# Shaping a helical minibinder for a bacterial SCP2 domain-containing protein

An exposed leucine, set beside a cluster of aspartates, marks the binding site on this bacterial SCP2 domain-containing protein. Nearby, another helical stretch offers hydrophobic side chains and arginines.

Target sequence: MADIYTPSWYEEVKVAINKKVSQLKDIPEGKWNLAIEIVGDGMSPYVQDNGERHFLVAIDNGSCLWYKEIASDSDGSEIGKLDYRFRGLASVFDSIAAGVLDPIDAALDGSIKVRGDMRFLLRQADQVQALLEAYAKEVTTDWPKGRPPYGNSVEIDPVGEAVSNA

Starting binder sequence: SLEDMTEEERRAYRRRLLRRKNRIMEFLGEIEREIEEEEEEMEEEEEGEEDEEEKQEYLKDLLAKKFLAKKLRKVEEELEELDEQ

Predicted complex (target, then binder):
């Protein structure tokens, strides 16, 4: 169990994904470089409003080889060619991590903007579904600042009197 | 749950579901065209190593179609539930 978007949390995600990859058939061979771009939206407490958090992920034969957070104003020179970019609002990514939003549905409705070869991903949809289900179900995430829909009781709490009388 | 949503939240969710439906239908159209082309190519070719690679690509496209059809059915069911409210 680790706080969301911390190094310990990403290690748990990596371990869960890589374990699931070893159990699946027909994982495509190859190397892929991914960017995950999380955009602050004034709702998520994990990314500053007007800020972004960017991550690079290297995939080798379906397994996560490495990942790292990079500066959001980076020109991307640290990693060569990017095969995919996944971009969306922080509350969307939080909802996916909380298991209340299916990431494939989010990609299909544009809540996550996908730049890359979507046909290739759709051809692997069963494998992708299985990996994302392992991600959502096998990683126990700690939410120190609240999970979606975030801290509604905290916003009510500034009125103090309502909380103390209720 | 749908009953806990405000009218504004319901309308936003419905718009999101409609976008999802439309995008699924676009992908289905693309995949179906690819499948038709692949079937025509396989009818015109003799067996060989090229046949095996074409067969795998075809089977992957059939799986993609099946996956998208399932997603479409779920979206249509959710839209039906919203319209019953």
């Amino acid at each position: 169990m680790a706080d969301i978007y911390t190094p310990s949390w990403y290690e748990e995600v990596k371990v869960a994904i890589n374990k699931k990859v070893s159990q699946l058939k027909d994982i495509p061979e190859g190397k892929w470089n991914l960017a995950i771009e999380i955009v602050g939206d004034g709702m998520s407490p994990y990314v500053q409003d007007n800020g972004e958090r960017h991550f690079l992920v290297a995939i080798d034969n379906g397994s996560c080889l490495w990942y790292k957070e990079i500066a959001s104003d980076s020109d991307g020179s640290e990693i060569g060619k990017l095969d995919y970019r996944f971009r969306g609002l922080a509350s969307v990514f939080d909802s996916i991590a909380a298991g209340v939003l299916d990431p494939i549905d989010a990609a299909l409705d544009g809540s996550i903007k996908v730049r890359g070869d979507m046909r290739f991903l759709l051809r692997q949809a069963d494998q992708v579904q299985a990996l994302l289900e392992a991600y959502a179900k096998e990683v126990t995430t700690d939410w120190p600042k609240g999970r979606p829909p975030y801290g509604n009781s905290v916003e009510i709490d500034p009125v103090g009197e309502a909380v103390s009388n209720a | 749950s749908l009953e806990d949503m405000t009218e504004e939240e319901r309308r936003a969710y419905r718009r999101r579901l409609l976008r999802r439906k439309n995008r699924i239908m676009e992908f289905l159209g693309e995949i179906e065209r690819e499948i038709e082309e692949e079937e025509e190519e396989m009818e015109e070719e003799e067996e060989g190593e090229e046949d095996e690679e074409e067969k795998q690509e075809y089977l992957k496209d059939l799986l993609a179609k099946k996956f998208l059809a399932k997603k479409l059915r779920k979206v249509e069911e959710e839209l039906e539930e919203l319209d019953e409210q």

All structures and binding effects here are computed predictions, not measurements.

That leucine is Leu108. Residues numbered above 100 are the target's, and all others named here are the binder's. Each candidate is built on the template, meaning the best design so far.

## p.Arg16Leu, p.Ala64Gly, p.Phe67Tyr and p.Leu68Asn

In the binder's first helix, Arg16 touches Asp109. In its second, Ala64 and Leu68 meet Leu122, while Phe67 rests against Ile104 and Ala125. Is a colleague right that this candidate binds more poorly?

Yes, predicted binding is far weaker, and no reliable bound arrangement emerges. Making a hydrophobic face more polar probably hurts, and glycine may loosen the helix.

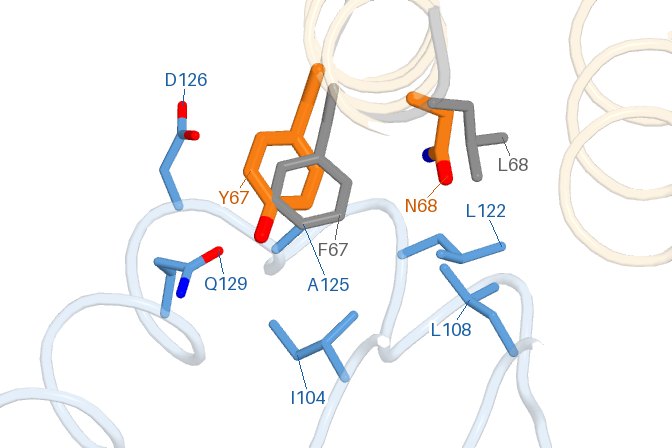
Binder substitutions p.Phe67Tyr and p.Leu68Asn are overlaid on the template's pose, with old side chains gray, new ones orange, and target residues, including Ile104 and Leu122, blue. Each close-up shows one of several predicted models, with close polar atoms joined by dashes; the text follows the consensus of the predictions, so the two can differ.

## p.Phe67Lys, p.Leu68Tyr and p.Lys71Gln

Phe67 and Leu68 cover Ile104, Ala125 and Leu122, while Lys71 forms salt bridges with Asp102 and Asp105. Do these substitutions make a better binder?

No, a much worse one is predicted, with no dependable placement. Lysine and tyrosine may suit the nonpolar patch poorly, though their effects cannot be separated.

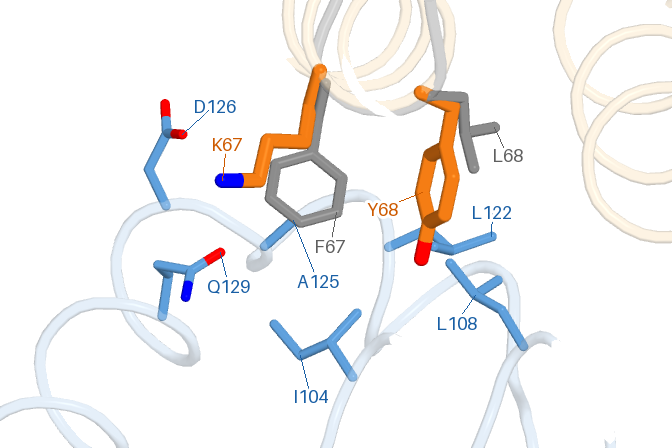
The overlay shows p.Phe67Lys and p.Leu68Tyr near target Ile104, Leu122 and Ala125.

## p.Glu34Arg, p.Glu57Tyr and p.Lys71Phe

Glu34 pairs with Arg119, Glu57 with Arg123, and Lys71 with Asp102 and Asp105. What happens to binding in this candidate?

It is predicted to fall sharply, leaving the geometry uncertain. None of the replacements can keep those charge pairs, and Arg34 may repel Arg119.

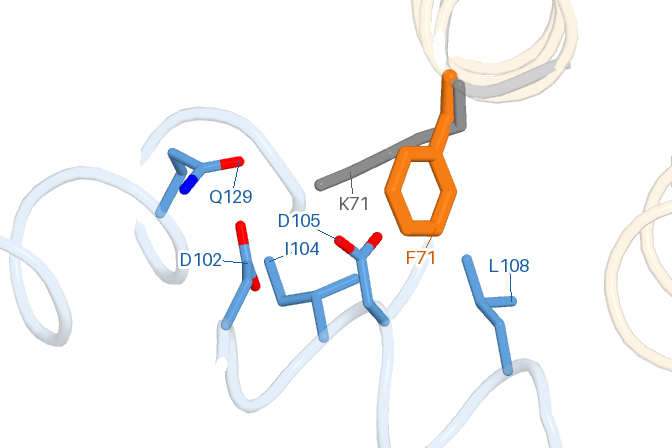
The overlay shows p.Lys71Phe near target Asp102 and Asp105.

## p.Arg20Glu, p.Phe27His, p.Asp61Val and p.Leu63Met

Arg20 bridges Asp105 and Asp109, and Asp61 bridges Arg119 and Arg123. Phe27 nestles among Leu108, Met118 and Leu122, while Leu63 has no lasting partner. Is this candidate likely to be stickier?

No, it is modelled as far less sticky, without a trustworthy fit. Plausible causes include an acid facing acids, a lost charge at 61 and a polar ring among hydrophobic residues.

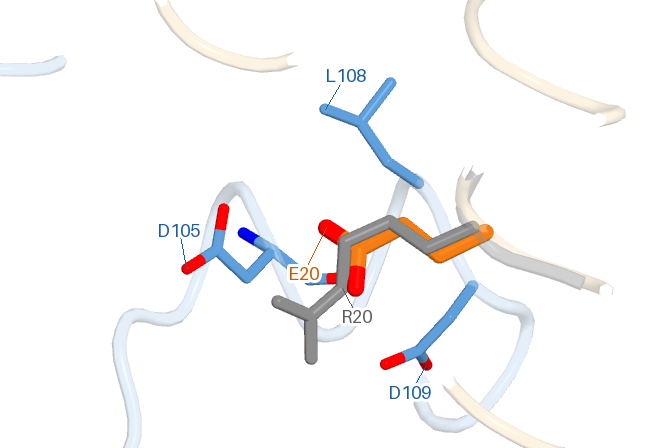
The overlay shows p.Arg20Glu near target Asp105, Leu108 and Asp109.

## p.Arg23Lys, p.Glu38Thr and p.Ala64Asn

Arg23 lies against Leu108, Glu38 pairs with Arg123, and Ala64 touches Leu122. What is the expected binding outcome?

Predicted binding is about the same, so the template stays. Lys23 still meets Leu108, Thr38 loses the salt bridge, and Asn64 reaches Leu122 and Arg123. The binder shifts, parting Leu68 from Leu122, and the gains and losses may cancel.

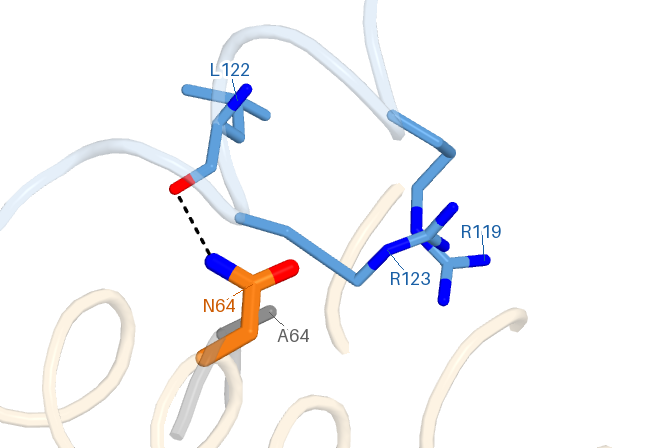
Substitution p.Ala64Asn appears with target Arg119, Leu122 and Arg123.

## p.Arg19Glu, p.Arg20His and p.Glu57Asp

Arg19 hydrogen-bonds to the Asp109 backbone, Arg20 bridges Asp105 and Asp109, and Glu57 pairs with Arg123. Will the target be bound less tightly?

Yes, less tightly, by prediction. In a shifted pose, Asp57 keeps its salt bridge, but Glu19 disengages and His20 touches Leu108 and Asp109 without pairing charges. Losing positive charge beside the aspartates is the likely cost.

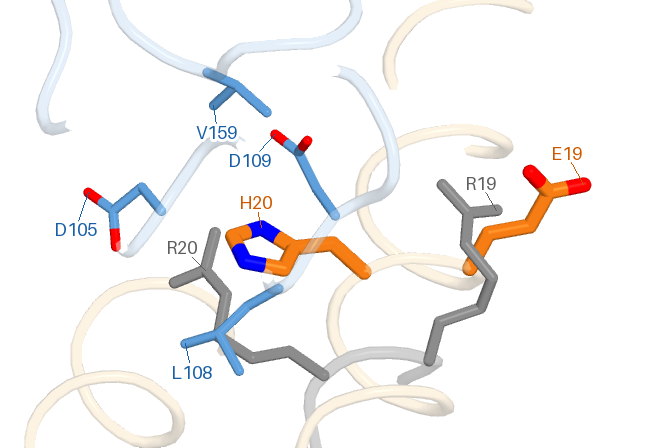
Substitutions p.Arg20His and p.Arg19Glu appear with target Asp105, Leu108 and Asp109.

## p.Arg19Lys, p.Arg20Asn, p.Phe67Trp and p.Lys71Phe

Arg19, Arg20 and Lys71 engage the aspartate cluster, while Phe67 meets Ile104 and Ala125. Would a colleague be right to expect poorer binding?

Yes, computed binding is much poorer, with no convincing complex. Neutral residues at 20 and 71 probably leave the aspartates unpartnered, and tryptophan may crowd its neighbours.

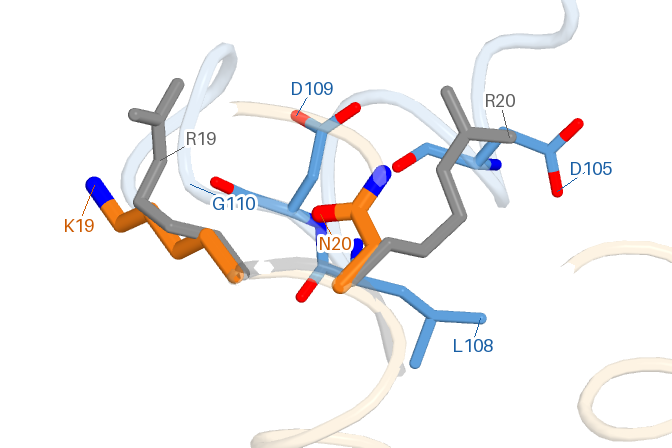
The overlay shows p.Arg20Asn and p.Arg19Lys near target Asp105 and Asp109.

## p.Arg10Leu, p.Glu34Ala, p.Lys70Arg and p.Lys71Gln

Arg10 and Lys70 make no persistent contact. Glu34 pairs with Arg119, and Lys71 with Asp102 and Asp105. Does this set improve the binder?

Yes, predicted binding improves, and this candidate becomes the template. Arg70 gains a salt bridge to Asp126, Gln71 settles against Leu108, and the binder's Lys74 takes over Asp102 and Asp105. Phe67 also reaches Leu122, while Ala34 only grazes Arg119 and Leu10 stays clear. Adding a charge pair while keeping the aspartates partnered may explain the gain, though no substitution is tested alone.

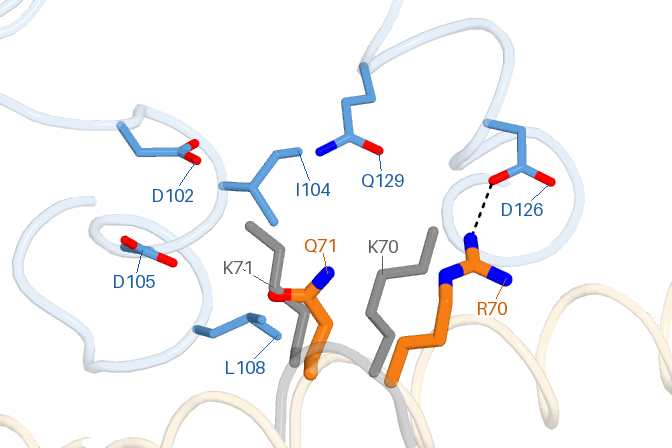
Substitutions p.Lys71Gln and p.Lys70Arg appear with target Asp102, Asp105, Leu108 and Asp126.

## p.Arg16Ser, p.Arg23Ile, p.Glu38Asp and p.Lys74Gln

In the new template, Arg16 brushes Asp109 and Ser111, and Arg23 hydrogen-bonds to the Leu108 backbone. Glu38 pairs with Arg119, and Lys74 with Asp102 and Asp105. How does binding respond?

It is predicted to drop steeply. The binder shifts, and Ser16, Asp38 and Gln74 lack stable partners. Ile23 touches Leu108, but its side chain cannot hydrogen-bond, and Arg20 loses its bridge to Asp109. These polar losses probably add up.

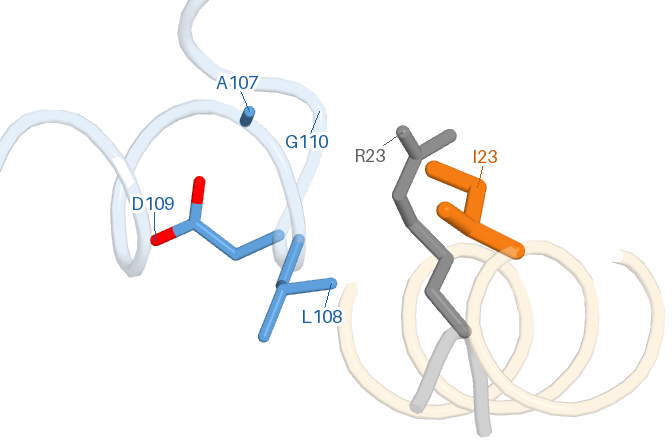
Substitution p.Arg23Ile appears with target Leu108 and Asp109.

## p.Arg23Val, p.Ile24Tyr, p.Asp61Glu and p.Ala64Ile

Arg23 and Ile24 contact Leu108, Asp61 bridges Arg119 and Arg123, and Ala64 meets Leu122. Are these substitutions likely to make the binder stickier?

No, it is predicted to be much less sticky, and its position is unresolved. Valine forfeits arginine's hydrogen bond, and bulky residues at 24 and 64 may hold the surfaces apart.

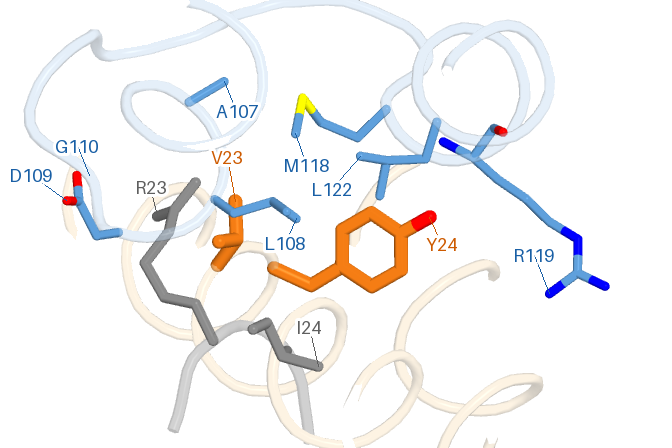
Substitutions p.Arg23Val and p.Ile24Tyr appear with target Leu108, Met118 and Leu122.

## p.Ile31Phe, p.Glu38Asp, p.Ala64Phe and p.Lys74Pro

Ile31 and Glu38 engage Arg119, Ala64 touches Leu122, and Lys74 bridges Asp102 and Asp105. What outcome should we expect?

Greatly diminished binding is predicted, with no credible docking. Proline removes a charge and may distort the second helix, while the new aromatic rings may lack room.

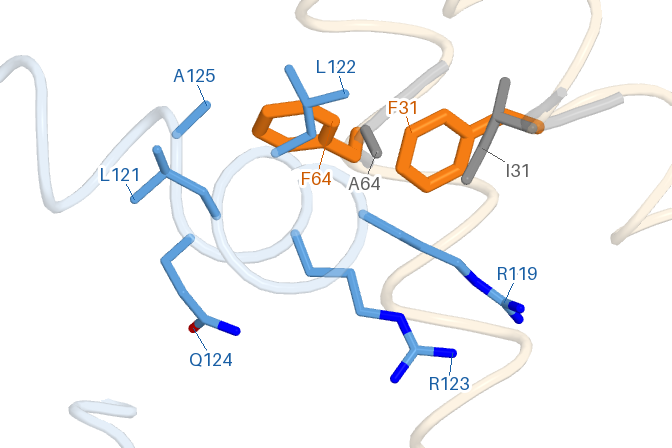
The overlay shows p.Ile31Phe and p.Ala64Phe near target Arg119, Leu122 and Arg123.

## p.Glu8Ala, p.Glu30Met and p.Glu38Asp

Glu8 and Glu30 have no regular target partner, while Glu38 pairs with Arg119. Will the target be held less tightly?

No, more tightly in the prediction, and these substitutions join the template. Met30 lies against Met118 and Arg119, Asp38 keeps the salt bridge, and Ala8 remains uninvolved. Ile31 gains Leu122 as Phe67 loses it, and Ala34 closes on Arg119. Flexible, nonpolar methionine plausibly extends the hydrophobic contact, although its contribution is not isolated.

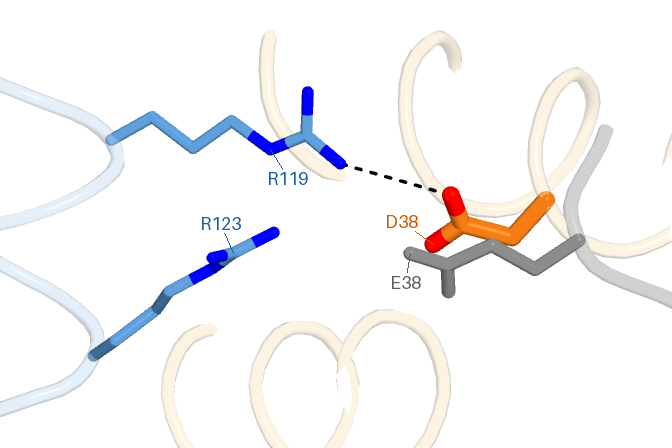
Substitution p.Glu38Asp appears with target Arg119 and Arg123.

## p.Arg20Ala, p.Phe27Leu, p.Ala34Glu and p.Glu57Arg

Arg20 bridges Asp105 and Asp109, and Phe27 spans Leu108, Met118 and Leu122. Ala34 touches Arg119, and Glu57 pairs with Arg123. Is a colleague's suspicion of weaker binding justified?

Yes, modelled binding weakens. Ala20 makes no salt bridges, Leu27 no longer reaches Leu108, and Arg57 puts positive charge beside Arg123. Glu34 regains its bridge to Arg119, apparently too little compensation.

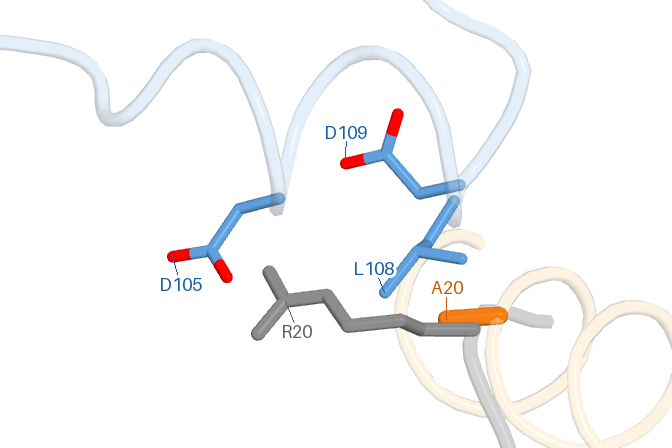
Substitution p.Arg20Ala appears with target Asp105, Leu108 and Asp109.

## p.Arg15Lys, p.Arg23Tyr and p.Ala64Val

Arg15 skims Asp157, Arg23 hydrogen-bonds to the Leu108 backbone, and Ala64 meets Leu122 and Arg123. Is this candidate a better binder?

No, it is predicted to be far worse. Tyr23 touches Asp109 and Gly110 but loses Leu108, while Val64 keeps alanine's partners. The binder moves, breaking a salt bridge between Arg19 and Asp157. The lost hydrogen bond or valine's branching may drive that shift.

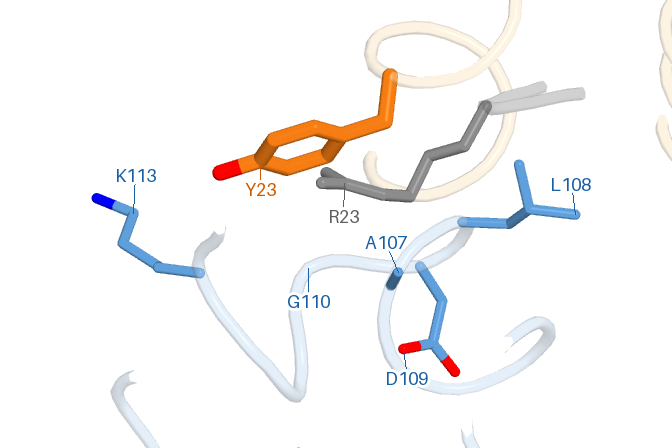
Substitution p.Arg23Tyr appears with target Leu108, Asp109 and Gly110.

## p.Arg20Ala, p.Arg23Tyr and p.Leu79Ile

Arg20 pairs with Asp105 and Asp109, Arg23 bonds to the Leu108 backbone, and Leu79 has no consistent contact. What happens to binding here?

Predicted binding goes down. Ala20 merely touches Asp109, Tyr23 keeps its neighbours without the hydrogen bond, and Lys74 loses Asp102. Contact alone seems unable to replace arginine's polar interactions.

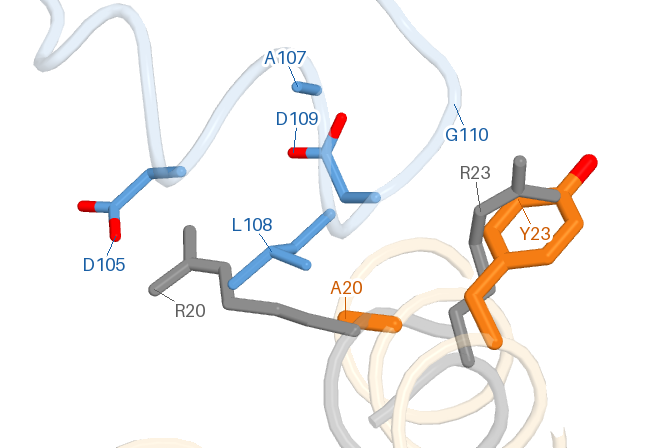
Substitutions p.Arg23Tyr and p.Arg20Ala appear with target Asp105, Leu108 and Asp109.

## What this target wants from a binder

The design with the best predicted binding carries p.Glu8Ala, p.Arg10Leu, p.Glu30Met, p.Glu34Ala, p.Glu38Asp, p.Lys70Arg and p.Lys71Gln, and its interface is modelled with confidence.

Final sequence: SLEDMTEAELRAYRRRLLRRKNRIMEFLGMIERAIEEDEEEMEEEEEGEEDEEEKQEYLKDLLAKKFLARQLRKVEEELEELDEQ

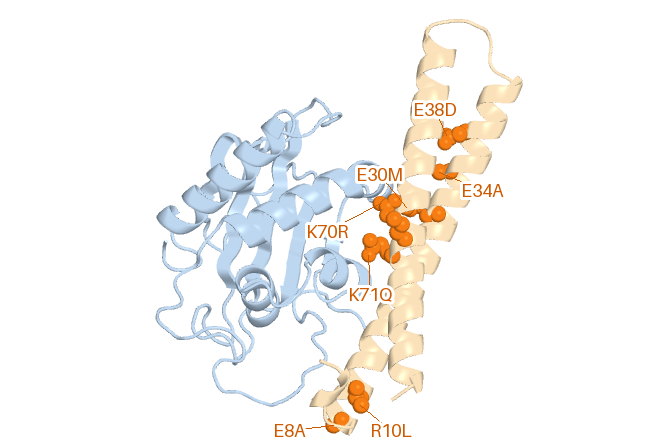
The final complex shows the target in pale blue and the binder in pale orange, with side chains changed from the start as orange spheres.

The predictions favor a hydrophobic centre. Binder Ile24, Phe27, Met30, Ile31, Phe67 and Leu68 cover the patch formed by target Ile104, Leu108, Met118, Leu122 and Ala125.

Around it, they favor complementary charges. Binder Arg19, Arg20, Arg70 and Lys74 meet the target's aspartates, while acids at 38, 57 and 61 meet Arg119 and Arg123. Position 23 suits a long, basic side chain, with arginine bonding to the Leu108 backbone. Position 34 can be alanine, and 71 can be glutamine when Lys74 partners Asp102 and Asp105.

The predictions disfavor replacing Arg20, facing like charges together or making the centre polar. Alanine is the safest choice at 64, where asparagine is tolerated but glycine and larger hydrophobic residues appear only in much poorer candidates. Because every candidate combines substitutions, these preferences for single positions remain inferences.